# Side-chain replacements in a minibinder for acyl carrier protein

The target was acyl carrier protein from Mycobacteriaceae.

Target sequence: MDVRENVRRAIDVMTAWSSDSGPEFTWSRLVENVVDEPDGDIMLLMGFVNLAGELGIRLERATGQDVRSHLQDIARKYV

Starting binder sequence: MTREQVIEILKLFFTDDEIEILENGDLSEAFSVIWNKAEEKADELREEYGDELTEEVYQAYFNLLGFAMMLLYYLLKKAIEDEDNDNS

Modelled complex:
């Protein structure tokens, strides 16, 4: 599975989501990325997982607290 | 995934009224529901971390939430479509 391709696909959809182009454009990018490959939905999911990991790294930089510690804090909220 | 399975996941984030809109509303209505929810969750994160949360991290979290919720919405619409095809 090509991680860079999965991330590129997820970014394509996220970029459409965040743009002023409207819901029809965002939907078309989502549908295209899902249907153009047999595993397009899994590719987007894996892209999401990698982007969430990148968010975790950025949160480490912002807070000085590592990702594991953040996850422990989050886990305590949902006990 | 079945419609019921997707709805069970959606209930982690959305109220029953919001899920009704996702199931039965048009694209614009569904995206407004998703957008507002992603914003609500990102604002909750902003409140928790305060100044430690840069604008970049806030926007990344908002966009990841919106993306995940859009994937769930796609799966919901796909499940509904599959049910309609199976019942025809």

All structures and binding outcomes described here came from prediction, and none was measured.

## 1. W35L

Under W35L, in the binder's third helix, predicted affinity held steady against the reference, meaning the best design so far (here, the starting binder). Leucine lay against target W17 as tryptophan had, although binder L71 lost contact with target L30. A smaller hydrophobic group apparently served as well as the indole ring. The replacement was not carried forward.

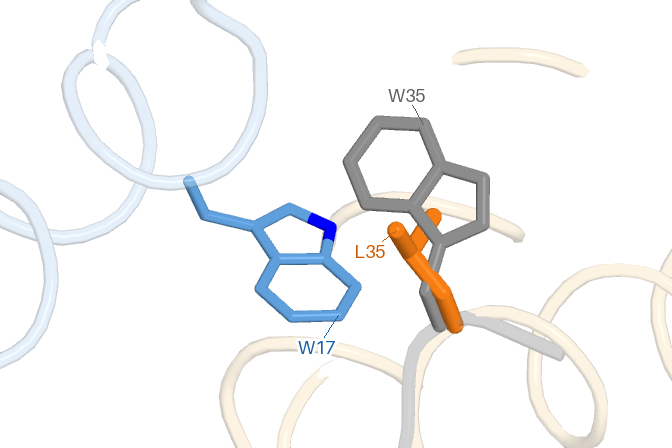
W35L beside target W17, with the old side chain in gray, the new one in orange and the target's residues in blue. In every panel, a dashed line is a polar contact in that particular model; the text goes by what most predictions agree on, which may be fewer bonds.

## 2. K77T

K77T, in the binder's fourth helix, probably made no difference to predicted binding. Lysine and threonine both only grazed target W27, so shortening the side chain and removing its charge presumably put little at stake. Binder L71 again parted from target L30. The reference kept its lysine.

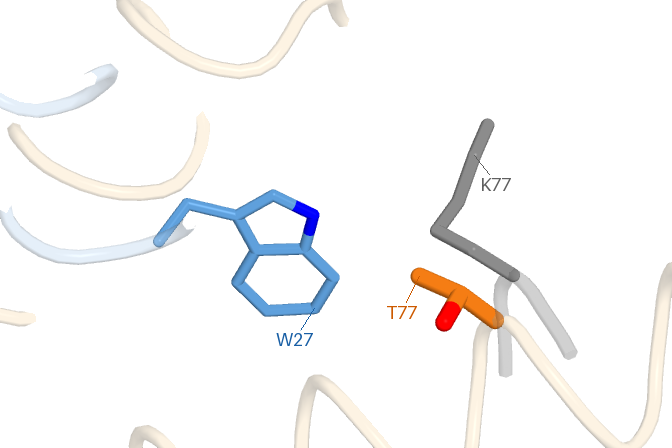
K77T shown with target W27.

## 3. E52F

With E52F, in the loop between the binder's third and fourth helices, the modelled association seemed to hold. Glutamate had made only glancing contact with target A62 and T63, whereas phenylalanine rested against T63. The closer contact brought no evident benefit, and the variant was set aside.

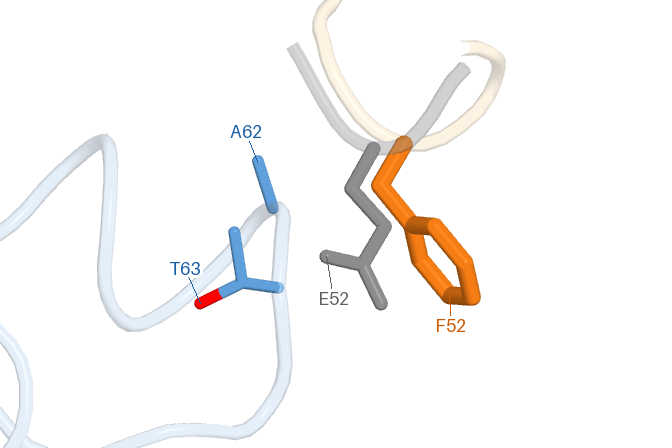
E52F shown with target A62 and T63.

## 4. S28E

If tested, S28E, in the binder's third helix, was expected to come out level with the reference. Serine had scarcely reached target P23, and the longer glutamate lay against it. Proline offers a carboxylate no charged partner, which may be why the extra reach counted for little. Serine stayed.

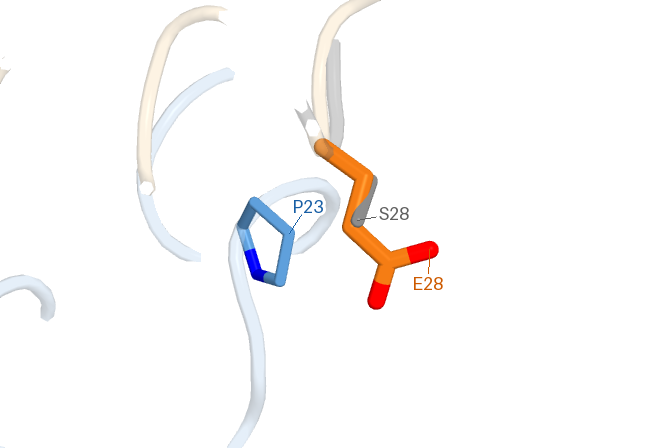
S28E beside target P23.

## 5. E56D

Had E56D gone ahead, the variant was predicted to match the reference as a binder. Glutamate, near the start of the binder's fourth helix, had formed a salt bridge with target R58. Aspartate, shorter by a methylene group, made no lasting contact with the target. The bridge therefore appeared dispensable, as ion pairs competing with water often are. The reference was unchanged.

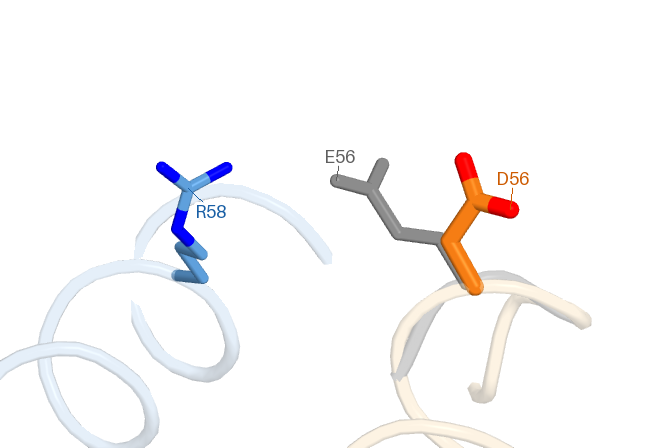
E56D shown with target R58.

## 6. G66Y

Under G66Y, in the binder's fourth helix, predicted affinity went down. Glycine had just brushed target W17, and the tyrosine variant could not be placed reliably on the target. A large ring may have crowded a space that suited glycine, though no dependable contacts were available to confirm this. Glycine was retained.

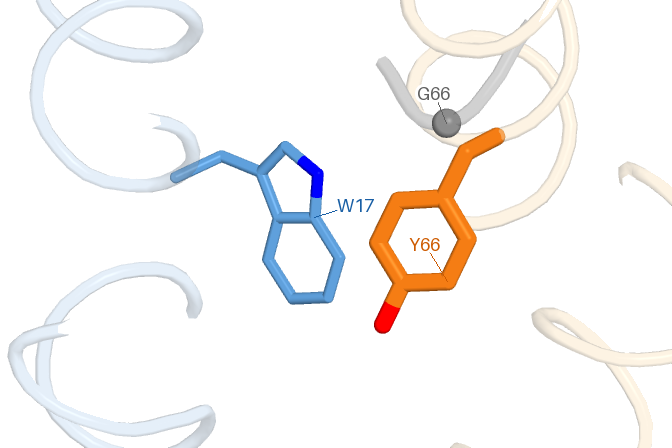
G66Y beside target W17.

## 7. Y61R

Y61R, also in the binder's fourth helix, probably impaired binding, according to the prediction. Tyrosine had rested on target L55, but with arginine the arrangement of the complex became uncertain. A flexible, charged side chain was plausibly a poor substitute for an aromatic face beside leucine. The variant was dropped.

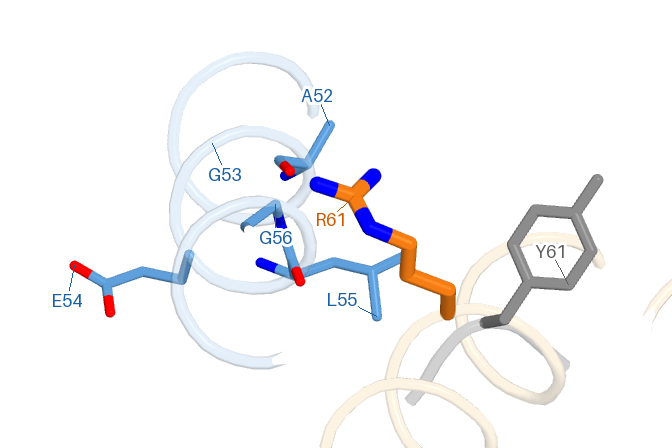
Y61R laid onto the earlier design's pose, with target A52, G53, E54, L55 and G56.

## 8. W35Y

With W35Y, the computed association seemed to hold. Tyrosine preserved the contact between the binder's third helix and target W17, while binder L71 lost touch with target L30. Since tryptophan, leucine and tyrosine fared alike, position 35 appeared to accept nonpolar surface in several shapes. Tryptophan remained in the reference.

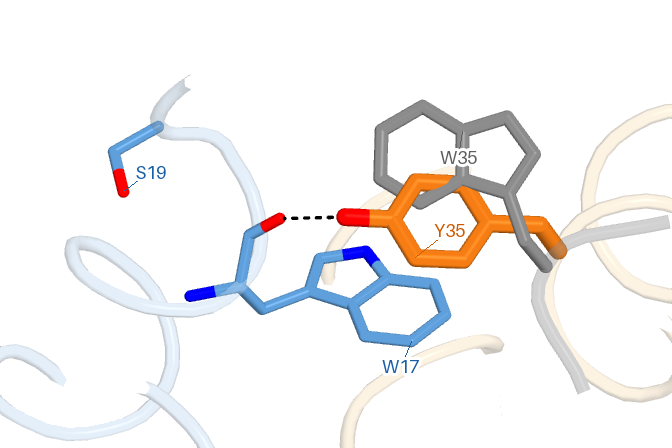
W35Y shown with target W17 and S19.

## 9. E52A

If tested, the loop replacement E52A was expected to come out ahead of the reference. The contacts did not explain the gain: alanine, like glutamate, only skimmed target A62 and T63, and binder L71 separated from target L30. Removing the charge was unlikely to be the whole reason, because phenylalanine had removed it without benefit. The loop may have preferred a residue that was both small and neutral. This variant became the reference.

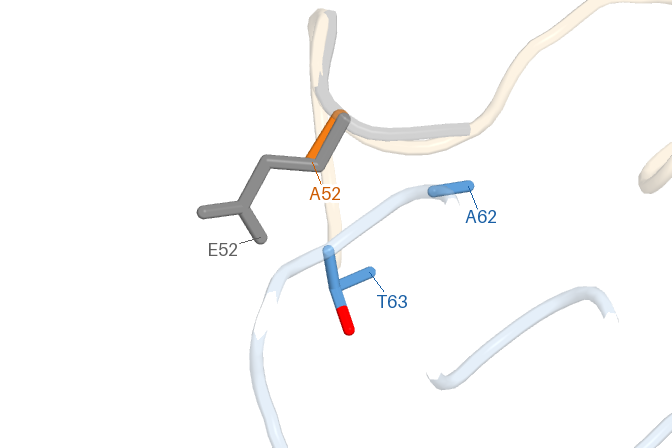
E52A beside target A62 and T63.

## 10. Y61E

Had Y61E gone ahead, the reference, now carrying E52A, was predicted to remain the better binder. Glutamate hardly reached target L55, which tyrosine had covered. Contacts appeared between binder N63 and target M14, binder L64 and target A52, and binder M70 and target T26, but did not make up the difference. Charges of both signs had now fared worse at position 61, suggesting a need for nonpolar surface there. Tyrosine was kept.

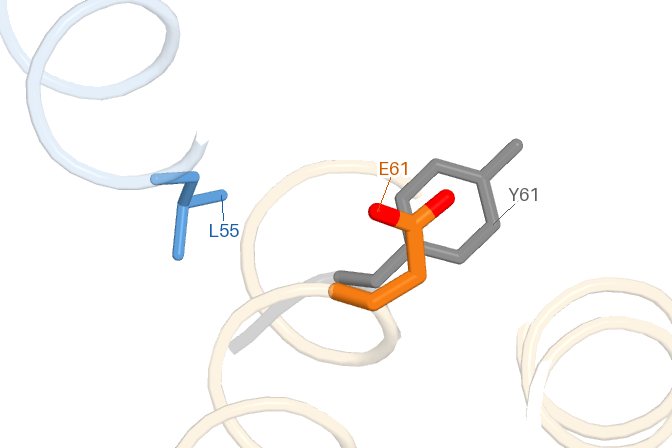
Y61E shown with target L55.

## 11. A38L

Under A38L, in the binder's third helix, predicted affinity fell steeply. Alanine had sat at the fringe of target W17, and the leucine variant yielded no trustworthy binding geometry. As with G66Y, a small residue near that tryptophan had been enlarged. Crowding, either at the interface or between the binder's own helices, was a plausible but unconfirmed cause. Alanine stayed.

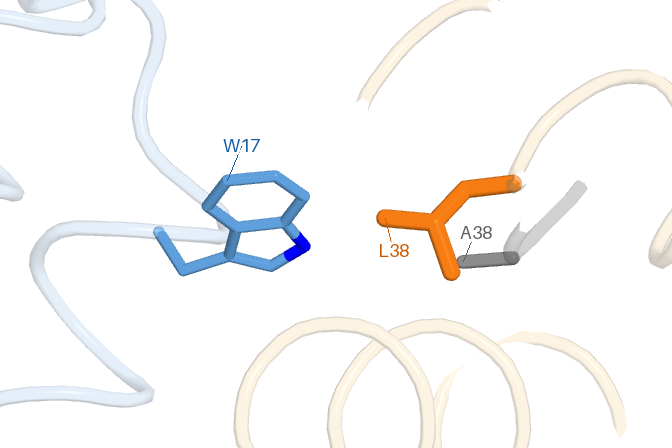
A38L beside target W17.

## 12. L27H

L27H, near the start of the binder's third helix, probably impaired binding in the model. Leucine had nestled against target P23, E24 and W27, whereas the histidine variant had no well-defined position on the target. A flat, polar imidazole may have been unable to fill a site suited to a branched hydrocarbon. The replacement was discarded.

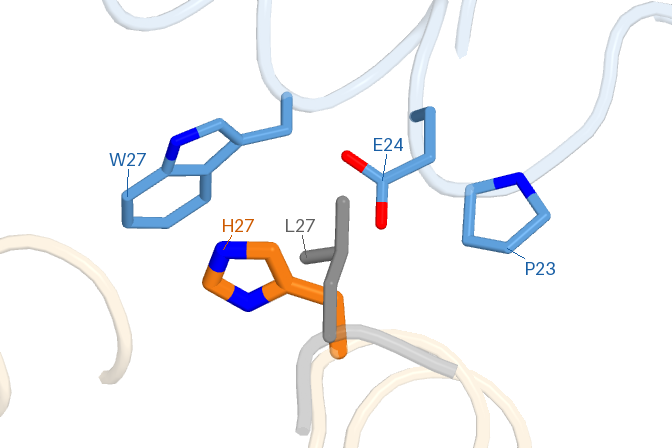
L27H shown with target P23, E24 and W27.

## 13. V57L

With V57L, early in the binder's fourth helix, the predicted association seemed to improve greatly. Leucine lay against target R58 just as valine had, and the new contacts arose elsewhere. Binder Y49 met target L59, binder A52 settled on target T63, and binder L64 met target A52.

Leucine reaches farther than valine and is more readily accommodated in a helix, so it may have seated this end of the binder more snugly along the target. The variant, carrying E52A and V57L, became the reference.

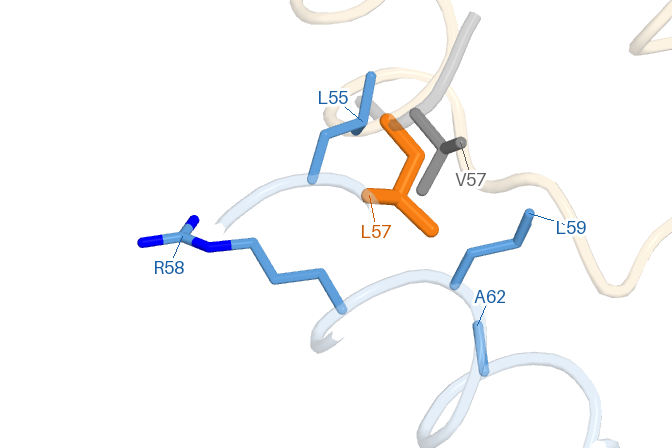
V57L shown with target L55, R58, L59 and A62.

## 14. F31L

If tested, F31L, in the binder's third helix, was expected to come out behind the reference. Phenylalanine had spanned target W17, P23 and T26. Leucine kept P23 but otherwise turned to target E24 and W27, while binder L27 lost its hold on P23 and E24.

Binder W35, A38 and L57 gained contacts with target P23, W17 and L59, respectively, and binder L64 lost target L51. The interface seemed to have rearranged around the smaller side chain without recovering what the ring had supplied. Phenylalanine was retained.

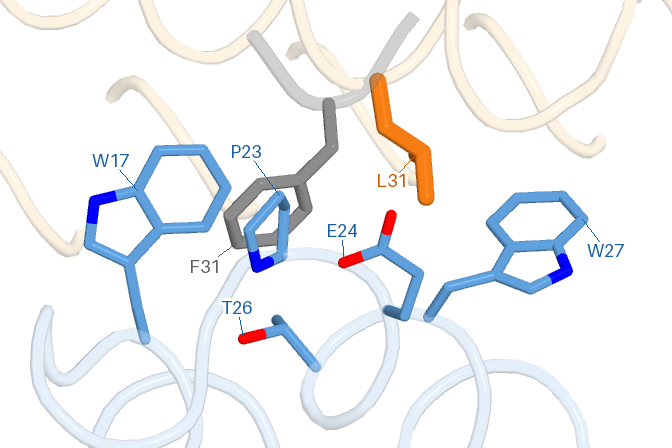
F31L shown with target W17, P23, E24, T26 and W27.

## 15. F31D

Had F31D gone ahead, the reference was predicted to be the better binder. Aspartate touched target P23 and formed a hydrogen bond with target W17, but gave up the ring's packing against W17 and T26. Binder N63 also lost W17, while binder L57 and Y61 gained target L59.

The hydrogen bond apparently did not repay the lost packing and the likely cost of drawing a carboxylate out of water. Together with F31L, this pointed to a preference for an aromatic ring, and the reference stood.

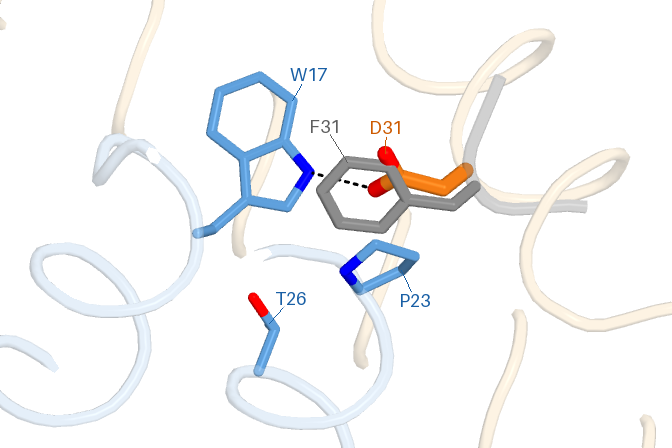
F31D beside target W17, P23 and T26.

## 16. F67T

Under F67T, in the middle of the binder's fourth helix, predicted affinity went up. Phenylalanine had contacted target A10, V13, M14, L44 and F48. Threonine kept V13, M14 and F48, gave up A10 and L44, and reached target W17. Binder N63 gained a hydrogen bond to W17, and binder L71 came against target L45 and F48. Farther off, binder E48 no longer sat close to the like charge of target D73, and binder Y61 lost target L55.

The smaller side chain may have let the helix settle more favorably, even though the ring had appeared well packed. F67T joined the reference.

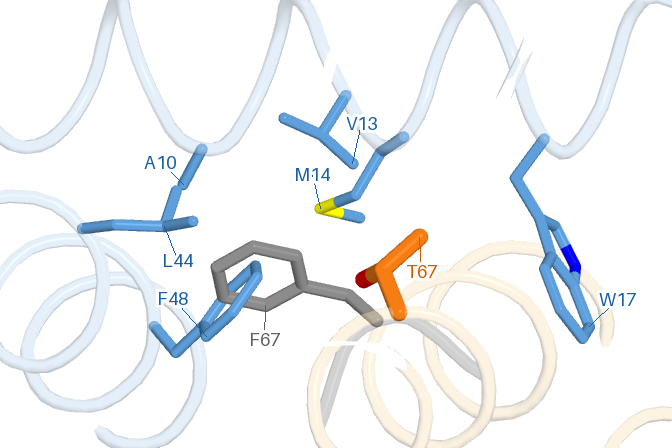
F67T shown with target A10, V13, M14, W17, L44 and F48.

## 17. N63A

N63A, a turn earlier in the same binder helix, probably improved binding, by the prediction. Asparagine had both leaned on target W17 and hydrogen-bonded to it. Alanine surrendered the bond but fitted against target M14 as well as W17. Binder A38 closed on W17, and binder Y61 regained target L55 with a hydrogen bond to its backbone, although binder L64 lost that leucine.

A compact, helix-favoring residue seemed to suit this hydrophobic patch better than a polar amide. The replacement was carried forward.

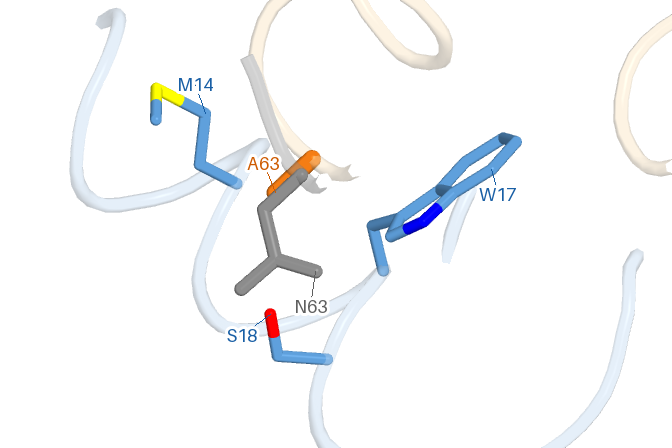
N63A beside target M14, W17 and S18.

## 18. L53M

With L53M, in the loop before the binder's fourth helix, the modelled association seemed to hold. Leucine had been only marginally in contact with target L59, while the longer, more flexible methionine lay against it. As with E52F, extending a loop side chain onto the target brought no clear advantage. Leucine was kept.

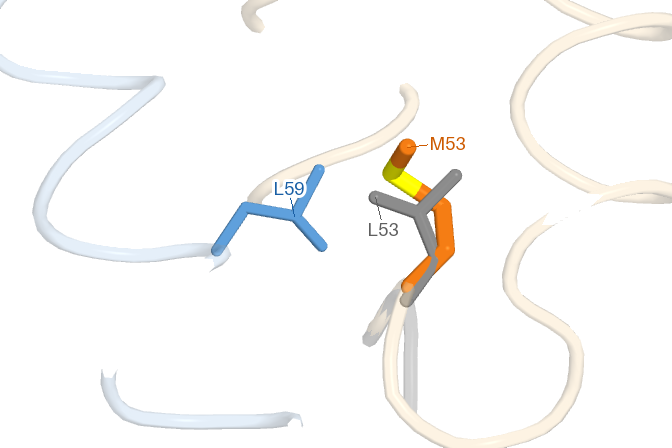
L53M shown with target L59.

## 19. Y61F

If tested, Y61F was expected to come out level with the reference. The binder's tyrosine had rested on target L55 and hydrogen-bonded to the backbone of L55 and G56. Phenylalanine lost those bonds but contacted target L55 and L59, and binder L64 recovered L55.

Either the hydroxyl contributed little or the new packing offset its loss. Set beside the arginine and glutamate variants, the result suggested that the ring was the important feature. The reference was left unchanged.

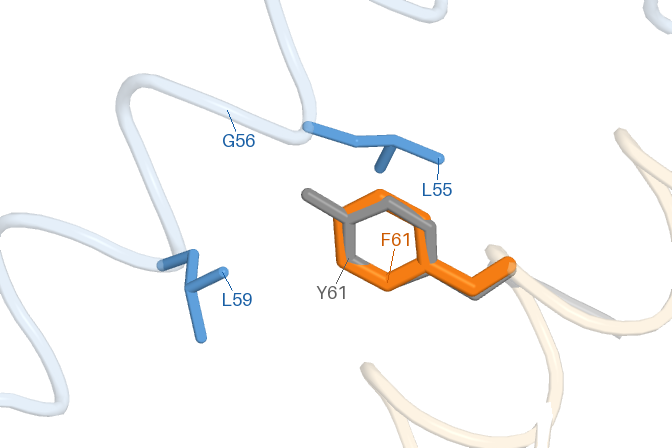
Y61F shown with target L55, G56 and L59.

## The resulting design

The best design overall was variant 17, which combined E52A, V57L, N63A and F67T. It was predicted to bind far better than the starting design, and its interface was modelled with confidence.

Final binder sequence: MTREQVIEILKLFFTDDEIEILENGDLSEAFSVIWNKAEEKADELREEYGDALTEELYQAYFALLGTAMMLLYYLLKKAIEDEDNDNS

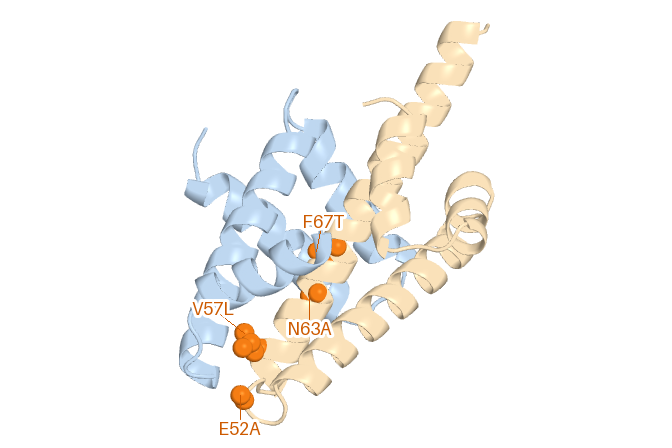
The whole final complex, with the target in pale blue, the binder in pale orange and the side chains that differ from the start as orange spheres.

## What the target wanted from a binder

The predictions favored a largely hydrophobic face, built from the binder's third and fourth helices and gathered around target W17. Binder F31, I34, W35, F62 and M70 supplied the larger side chains around that tryptophan. Position 31 did best with its aromatic ring, whereas position 35 also accepted leucine or tyrosine. Among these large groups, small binder residues were favored: alanine at 38 and 63, glycine at 66 and threonine at 67.

Along the target helix bearing L55, R58 and L59, the predictions favored leucine at binder position 57, which gave the largest step forward, an aromatic ring at 61 and alanine at loop position 52. On the other side of the interface, leucine was preferred to histidine at binder position 27, against target P23, E24 and W27. Binder L64, A68 and L71 covered target F48, binder Y73 and Y74 met target W27, and binder Y49 hydrogen-bonded to target H70. These residues were never replaced, so their preferences remained untested.

The changes to avoid, on these predictions, were added bulk at binder positions 38 and 66, charge at 61, a polar ring at 27 and loss of the ring at 31. The salt bridge from binder E56 and the hydrogen bonds from positions 61 and 63 could each be given up without a predicted penalty. Overall, the predictions favored side chains sized to fit the target's nonpolar surface over those that simply offered more bulk or another polar bond.